User: A phenylalanine on one of the target's helices lies between three side chains of a nanobody. The target is a polymerase nucleotidyl transferase domain-containing protein.

Target sequence: MYDNTELKILEQIYLKPGIHKRELSKQLKLGMPSIDYALKKIESLLKKQKSGNQIRYSLDYSKDALTPLLYNVEYLRLSKLPAKIKLSIKDFLKELKEKPIIVVIFGSYARGNYTKSSDIDILLVYQKVENEKQIENTAKKISMRTGTKINPVYLDYPVFKDSFHDPTKIFFKNLKKDKIILIGIDWWRQLKDEET

Starting nanobody: QVQLQESGGGLVQAGGSLRLSCAASGRGFFLPAMGWYRQAPGKERELVATITRYGETDYADSVRGRFTIARDNAKNTVYLQMNSLNPEDTAVYYCNAFALLPRTGDETDYWGQGTQVTVSS

Modelled complex:
Amino acid sequence: MYDNTELKILEQIYLKPGIHKRELSKQLKLGMPSIDYALKKIESLLKKQKSGNQIRYSLDYSKDALTPLLYNVEYLRLSKLPAKIKLSIKDFLKELKEKPIIVVIFGSYARGNYTKSSDIDILLVYQKVENEKQIENTAKKISMRTGTKINPVYLDYPVFKDSFHDPTKIFFKNLKKDKIILIGIDWWRQLKDEET
Amino acid sequence: QVQLQESGGGLVQAGGSLRLSCAASGRGFFLPAMGWYRQAPGKERELVATITRYGETDYADSVRGRFTIARDNAKNTVYLQMNSLNPEDTAVYYCNAFALLPRTGDETDYWGQGTQVTVSS
Repeated sequence: MYDNTELKILEQIYLKPGIHKRELSKQLKLGMPSIDYALKKIESLLKKQKSGNQIRYSLDYSKDALTPLLYNVEYLRLSKLPAKIKLSIKDFLKELKEKPIIVVIFGSYARGNYTKSSDIDILLVYQKVENEKQIENTAKKISMRTGTKINPVYLDYPVFKDSFHDPTKIFFKNLKKDKIILIGIDWWRQLKDEET
Repeated sequence: QVQLQESGGGLVQAGGSLRLSCAASGRGFFLPAMGWYRQAPGKERELVATITRYGETDYADSVRGRFTIARDNAKNTVYLQMNSLNPEDTAVYYCNAFALLPRTGDETDYWGQGTQVTVSS
């Protein structure tokens, strides 16, 4: 069981892979002894890389214990979005006839620089997309109902997996940086683990 | 798949201004980036400006400070405001959209037919 400080450190490392202890101290407004204590308690979930006199921290995605912890992190990030946006996403996902295995918010809402006119950019990954028209029609219907445009991007899983590992794919490089994962953290963790 | 329709080209005197527009249409596409390229007679097509879906811009050095690129994601439309035009800006201007295709995940470029910009001395 991890306390609030340990979870906040995990969140920072998740969002900023390769972060240094000093940056953690600044971001969380905690002294270095508190940071050191918390890092030691979660060290089995982390990878360390020495860079000069400093240690960079990233998550060890081989650890399945990360899955419930990352669900908690992503739930908290989702909870900070405007209620109207959360309801639009909920209604959209509820009305999809076929359910995706991975759902990711990206774009302005994931980056945190959204405006009132921002689209909800949402990635849907299926084992195989069977009905593209149903996805697009559902997005259009919810967009009209709620007044906020939903922009779905949908992919077959084999394509998503191959593209995830392809460093030349610009969309996927950006997606890894700026995303909120709503569904499929187990899939995502496995893909991240395969990168190492 | 994606069709690009340019407008706003024409003849203008040196020092003048023009505003180009390009609307993307089609089905099931996502456009991470859009931009403008130009090609003068006898020269290779060159980048003028790009803009990401999130508003990040980049400009060729020859137009920096004179041209402004903007984007309306709701309309899938990109604009190029061209100020302080000089005869060296004379070219065919091509709209470009960098697309992510549904299902396949292919990242590919689409091009408009081009619009002529002529700057007289």

How does the nanobody sit, numbering each chain sequentially?

Advisor: Every structure and outcome here is computed, and none is measured. That phenylalanine is the target's F171, met by the nanobody's F30, L100 and E107. CDR2 faces the target's D119, D121 and R111, while CDR3 stretches from its Y154 to its K169 and I170. Mutations are always in the nanobody, and their contacts are target residues. Each design is compared with the baseline, the best so far.

User: What about R27H with R103E? R27 in CDR1 forms a salt bridge to E136. R103 in CDR3 bridges to E132 and D156, touches V129 and hydrogen-bonds to Y154, backbone to backbone.

Advisor: The pair is predicted to be strongly deleterious, and the nanobody cannot be placed reliably. Both arginines face acidic residues, so removing one charge and reversing the other plausibly trades attraction for repulsion.

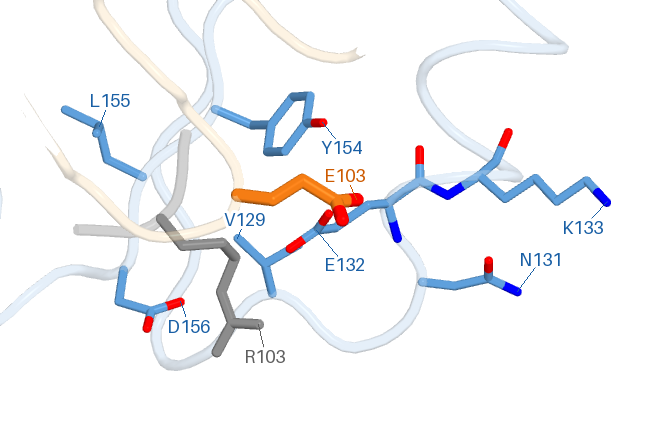
R103E overlaid on the baseline pose near the target's E132, Y154 and D156, with the old side chain gray, the new one orange and the target blue. The close-ups each come from a single predicted structure, whose polar contacts are dashed; the text goes by what most predictions agree on, which may be fewer bonds.

User: And R103G with E107S? E107, also in CDR3, lies against K169 and hydrogen-bonds to the backbone of I170 and F171.

Advisor: This design is predicted to bind far worse, again without a dependable pose. Glycine cannot form R103's salt bridges, and serine is probably too short to replace E107. Either loss could be responsible.

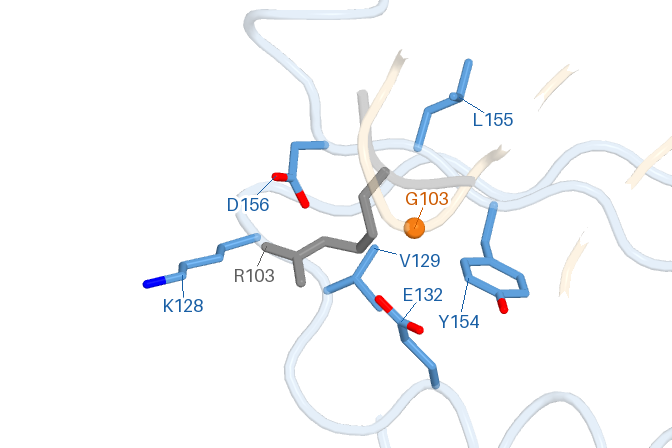
R103G overlaid on the baseline pose beside the target's V129, E132, Y154 and D156.

User: Suppose CDR3 takes P102F and G105A. P102 rests on Y154, and G105's backbone hydrogen-bonds to K169.

Advisor: That greatly outperforms in silico and becomes the baseline. F102 covers V153 as well as Y154, while A105 keeps the hydrogen bond and adds contact with F172. Extra nonpolar burial likely outweighs R103 leaving V129 and E132, though the two mutations cannot be credited separately.

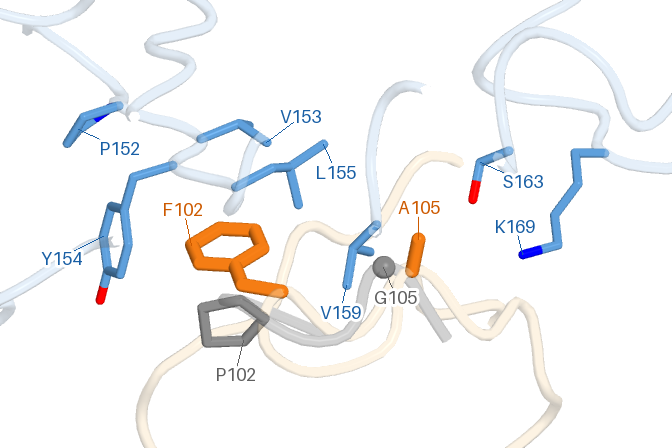
P102F and G105A among the target's V153, Y154 and K169.

User: How about E56L and R103D? E56 in CDR2 pairs with R111, and R103 now only grazes V159.

Advisor: Together they are predicted to be severely damaging, leaving the pose uncertain. Leucine cannot form the salt bridge, and aspartate may be repelled by the target's acidic patch around E132.

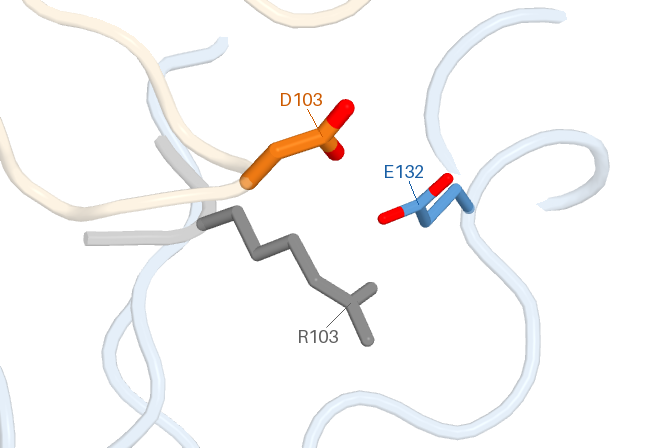
R103D overlaid on the baseline pose near the target's E132.

User: What of A105M alone, replacing the alanine beside F172?

Advisor: It underperforms badly in silico. Methionine keeps the K169 hydrogen bond and touches L155, V159, S163, F171 and F172, but in CDR2, E56 loses its salt bridge and R53 some contact with D121. The bulk may shift the whole nanobody, so more local contact need not help.

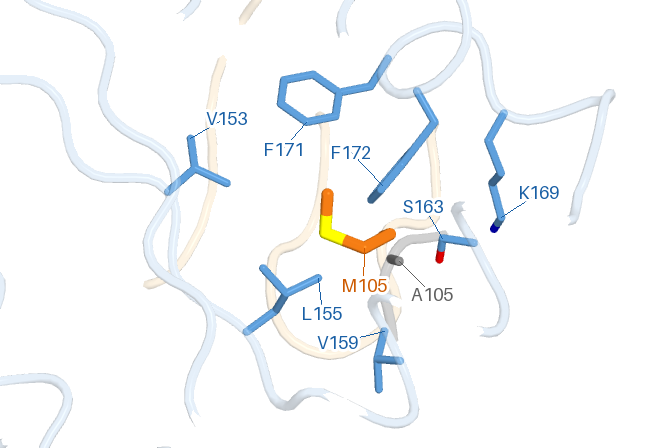
A105M surrounded by the target's L155, V159, S163, F171 and F172.

User: The nanobody's D106 just brushes K169. What does D106E do?

Advisor: It is predicted to be neutral, so the baseline stays. Glutamate finds no lasting partner, and keeping the charge at this peripheral spot probably changes little.

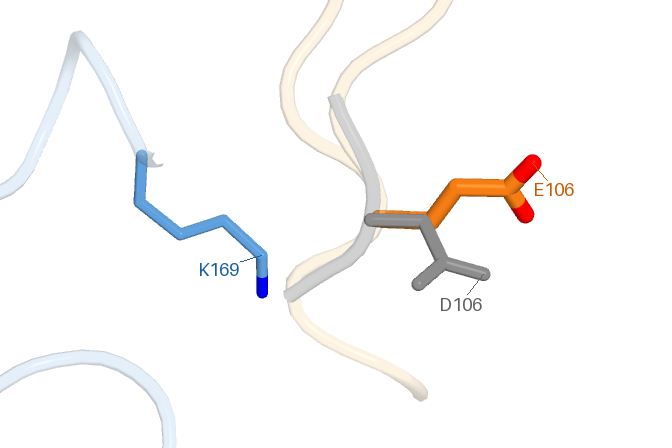
D106E near the target's K169.

User: And Y54F with A105P? Y54 in CDR2 lies against the target's G107 and R111, and A105 still meets K169 and F172.

Advisor: The predicted effect is strongly deleterious. F54 retains both contacts. P105 keeps the hydrogen bond but trades F172 for V159, while R103 regains its salt bridges. Proline may distort the loop, though the missing tyrosine hydroxyl could also matter.

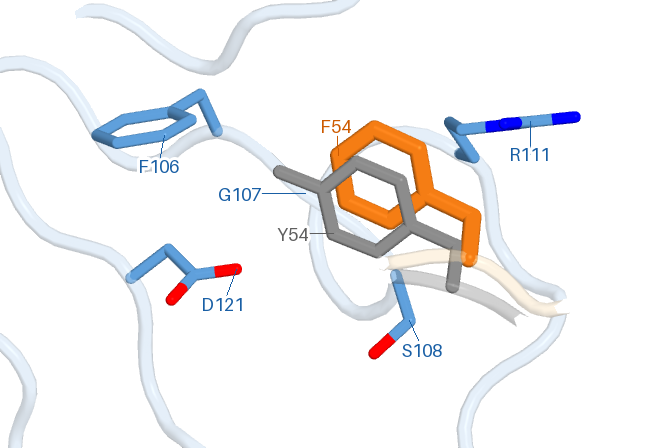
Y54F beside the target's G107 and R111.

User: T104 in CDR3 only skims V159 and K169. What about T104G?

Advisor: Binding is predicted to be much worse, and no reliable pose emerges. Such light contacts do not explain this. Threonine may help shape a loop that glycine leaves too flexible.

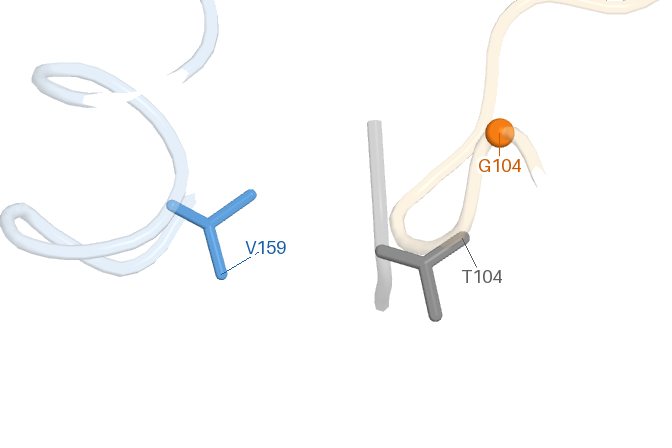
T104G overlaid on the baseline pose near the target's V159.

User: What happens with R27N and E107K? R27 now pairs with E132, and E107 still holds the backbone of I170 and F171.

Advisor: They are predicted to be highly damaging, with no trustworthy placement. Lysine cannot accept hydrogen bonds from backbone amides and brings a positive charge beside K169. Asparagine also forfeits a salt bridge, so the cause may be shared.

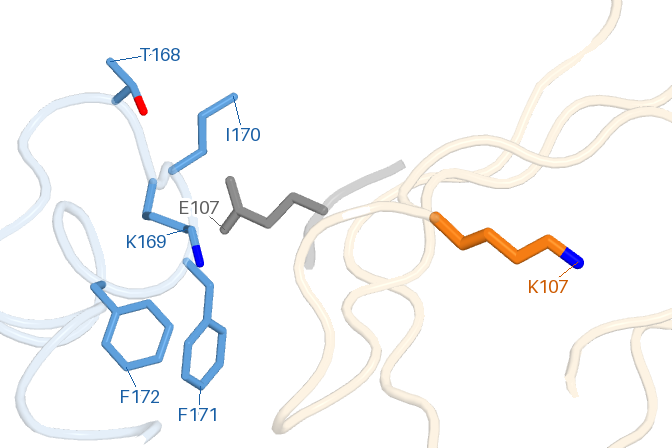
E107K overlaid on the baseline pose by the target's K169, I170 and F171.

User: Consider R27I with F102P, replacing the arginine at E132 and the ring on V153 and Y154.

Advisor: This design falls far behind in silico. I27 has no persistent contact, and P102 reaches only Y154. That fits a role for the aromatic ring, although the lost salt bridge is another candidate.

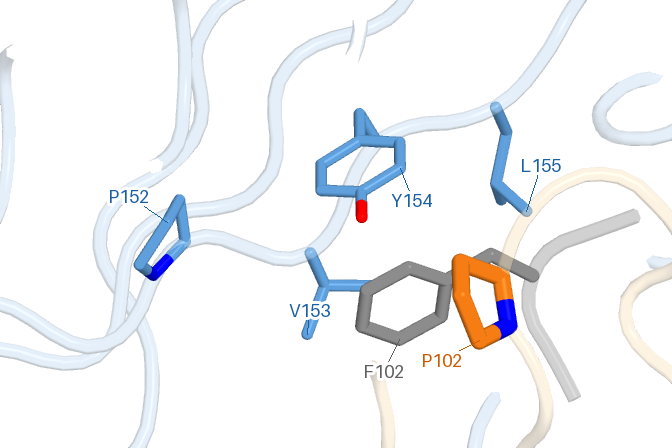
F102P next to the target's V153 and Y154.

User: How do R53W and A105T fare? R53 bridges to D119 and D121, and A105 sits by K169 and F172.

Advisor: They are predicted to bind worse. W53 touches both aspartates and N151, and hydrogen-bonds to D121, but has no charge to pair with them. T105 adds L155, V159 and a hydrogen bond to S163. Lost salt bridges or crowding at 105 could outweigh those gains.

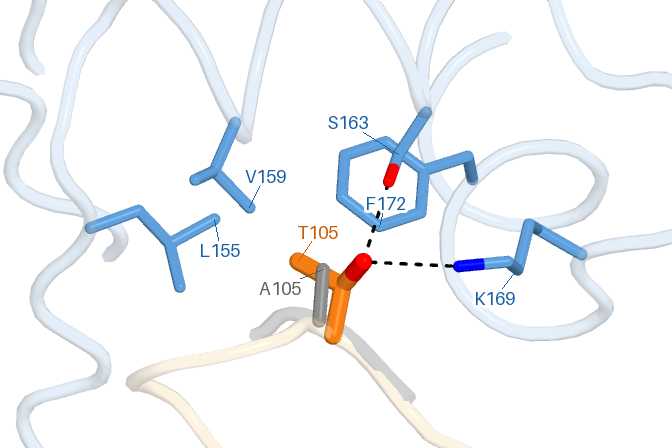
A105T among the target's L155, V159, S163, K169 and F172.

User: What about E107Y alone, changing the glutamate that meets K169, I170 and F171?

Advisor: The mutation is predicted to be deleterious. Tyrosine lies against I170 and F171 but loses their backbone hydrogen bonds and the K169 contact, and the nanobody's F30 slips off F171. This spot appears to prefer a carboxylate to a bulky ring.

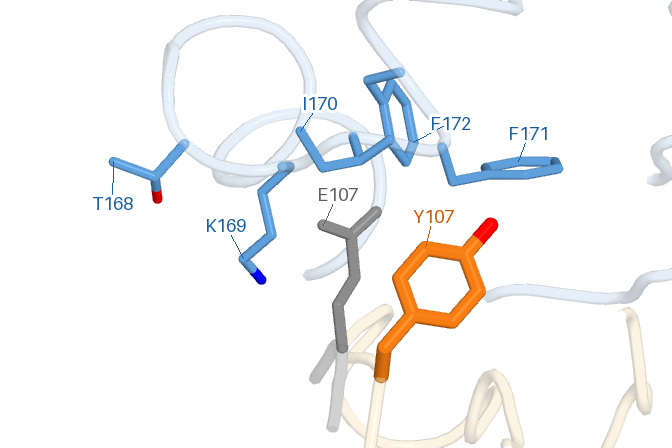
E107Y beside the target's K169, I170 and F171.

User: And D58N with F98L? D58 in CDR2 has no regular partner, while F98 in CDR3 rests on I170.

Advisor: The pair is predicted to be advantageous and joins the baseline. N58 stays unengaged and L98 keeps I170, while F102 gains L155 and A105 gains V159. The smaller leucine may let CDR3 settle closer, but removing the charge at 58 could contribute.

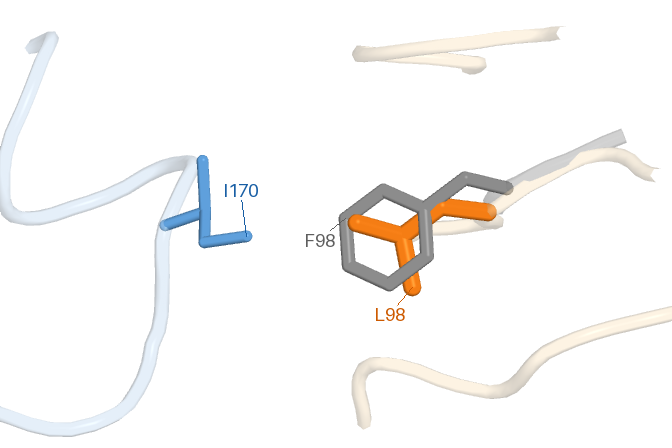
F98L against the target's I170.

User: What do A105E and D106L give? A105 now touches V159, F172 and K169, and D106 forms a salt bridge with K169.

Advisor: Predicted binding is far worse. E105 keeps V159 and the hydrogen bond but loses F172, and L106 hardly reaches K169. Putting a charge in a largely nonpolar niche while removing a neighboring salt bridge is probably costly.

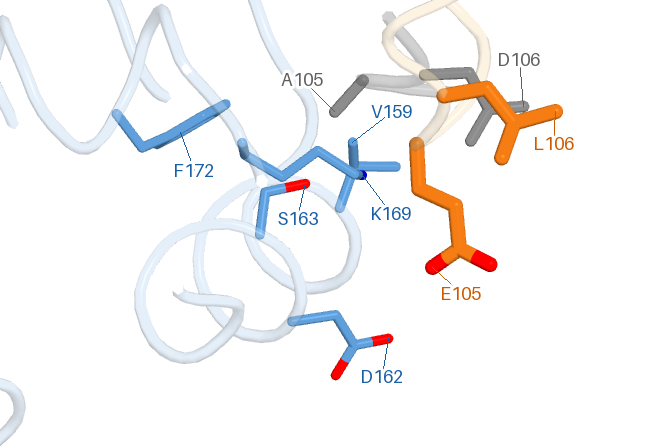
A105E and D106L near the target's V159, K169 and F172.

User: How about L98Y with F102P? L98 contacts I170, and F102 spans V153, Y154 and L155.

Advisor: That underperforms by a wide margin in silico. Y98 still meets I170, but P102 keeps only Y154, and R103's return to E132 does not compensate. Both reversions to proline suggest the ring matters, though neither isolates it.

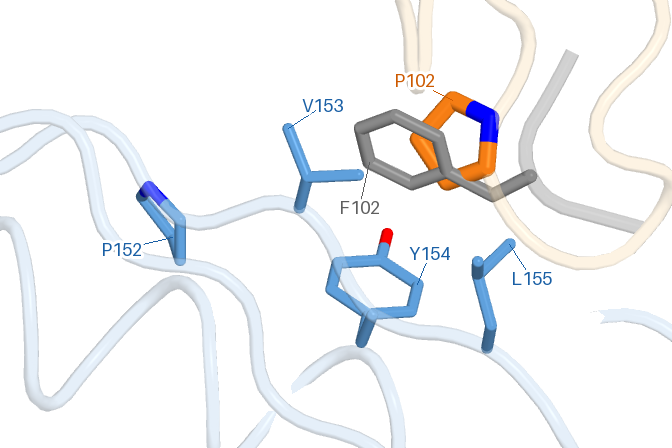
F102P alongside the target's V153, Y154 and L155.

User: P32 in CDR1 makes only slight contact with F171. What about P32E?

Advisor: It is predicted to be tolerated, with no real gain, so proline stays. E32 leans on F171, but L98 loses I170, F102 loses L155 and A105 loses V159. These changes may roughly cancel.

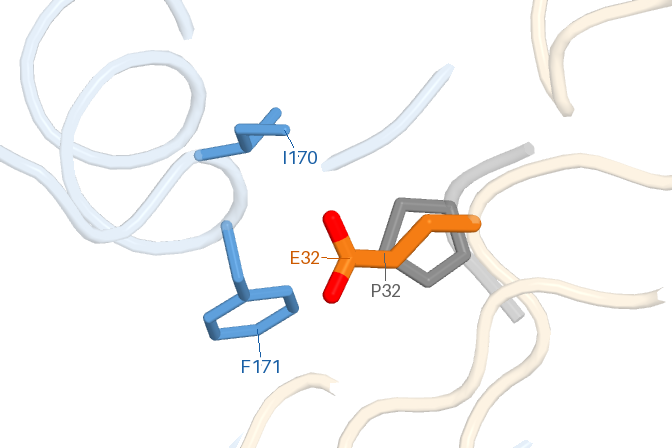
P32E near the target's I170 and F171.

User: And Y54S with L100Y? Y54 meets the target's G107 and R111, and L100 in CDR3 sits on F171.

Advisor: The combination is predicted to be very damaging. S54 makes no stable contact, and E56's salt bridge disappears. Y100 stays on F171, but F30 loses the target's F106. Serine probably leaves a gap, and the larger tyrosine may displace its neighbors.

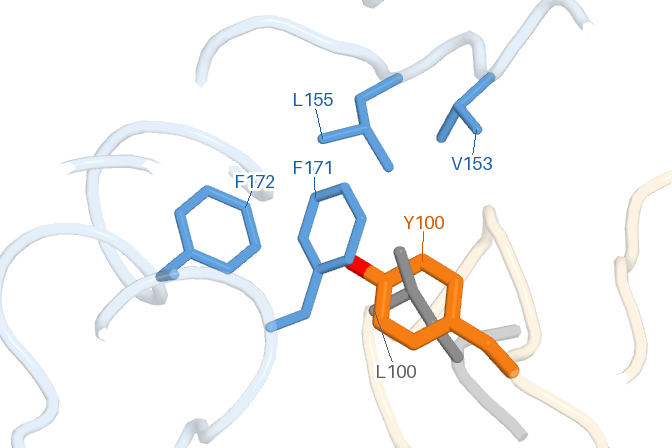
L100Y near the target's V153, L155, F171 and F172.

User: What does P32I do to that proline at the edge of F171?

Advisor: It is predicted to be beneficial and is carried forward. I32 contacts both I170 and F171, and Y54 gains N174, although the E56–R111, L98–I170 and A105–V159 contacts lapse. A branched nonpolar side chain likely suits this hydrophobic pair better than proline or glutamate.

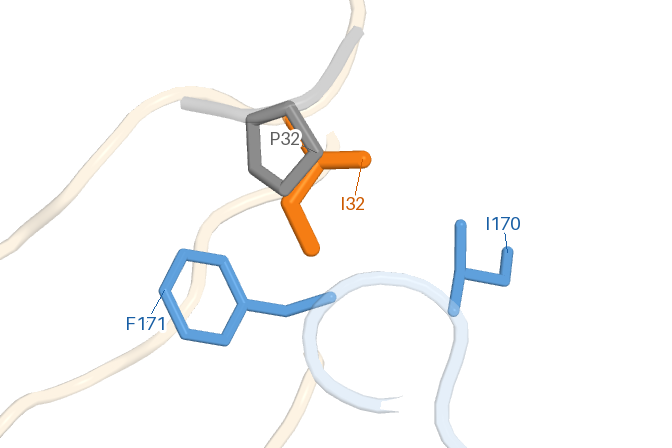
P32I against the target's I170 and F171.

User: Which design comes out best overall?

Advisor: The one carrying P32I, D58N, F98L, P102F and G105A. It is predicted to bind far better than the start, with a confidently modelled interface.

Final nanobody: QVQLQESGGGLVQAGGSLRLSCAASGRGFFLIAMGWYRQAPGKERELVATITRYGETNYADSVRGRFTIARDNAKNTVYLQMNSLNPEDTAVYYCNALALLFRTADETDYWGQGTQVTVSS

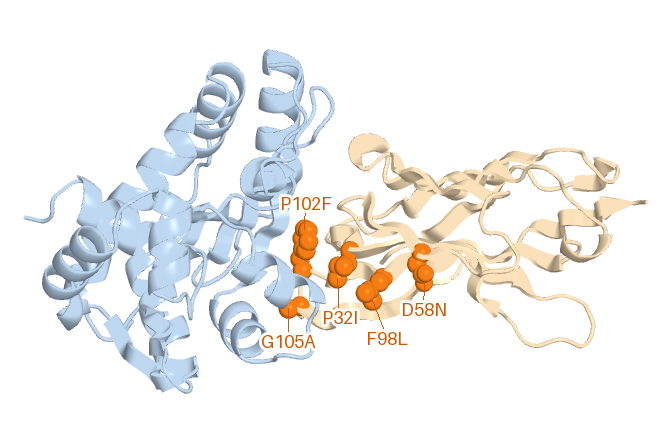
The final complex, with the target pale blue, the nanobody pale orange and side chains that differ from the start as orange spheres.

User: So what does this target want from a binder?

Advisor: The predictions favor nonpolar cover around the target's I170 and F171, supplied by the nanobody's F30, I32 and L100, and an aromatic residue at 102 across the target's V153 to L155. They favor a small alanine at 105 beside the target's F172, and glutamate at 107 to hydrogen-bond with the I170 and F171 backbone. In CDR2, the favored designs keep R53 paired with the target's aspartates and Y54 against its R111. They also keep R27 and R103, although those two are only ever changed alongside other mutations.

The clearest things to avoid are methionine's bulk at 105, tyrosine at 107 and glycine at 104. Designs with an acid at 103 or a return to proline at 102 also fare poorly in the predictions, with less certain cause.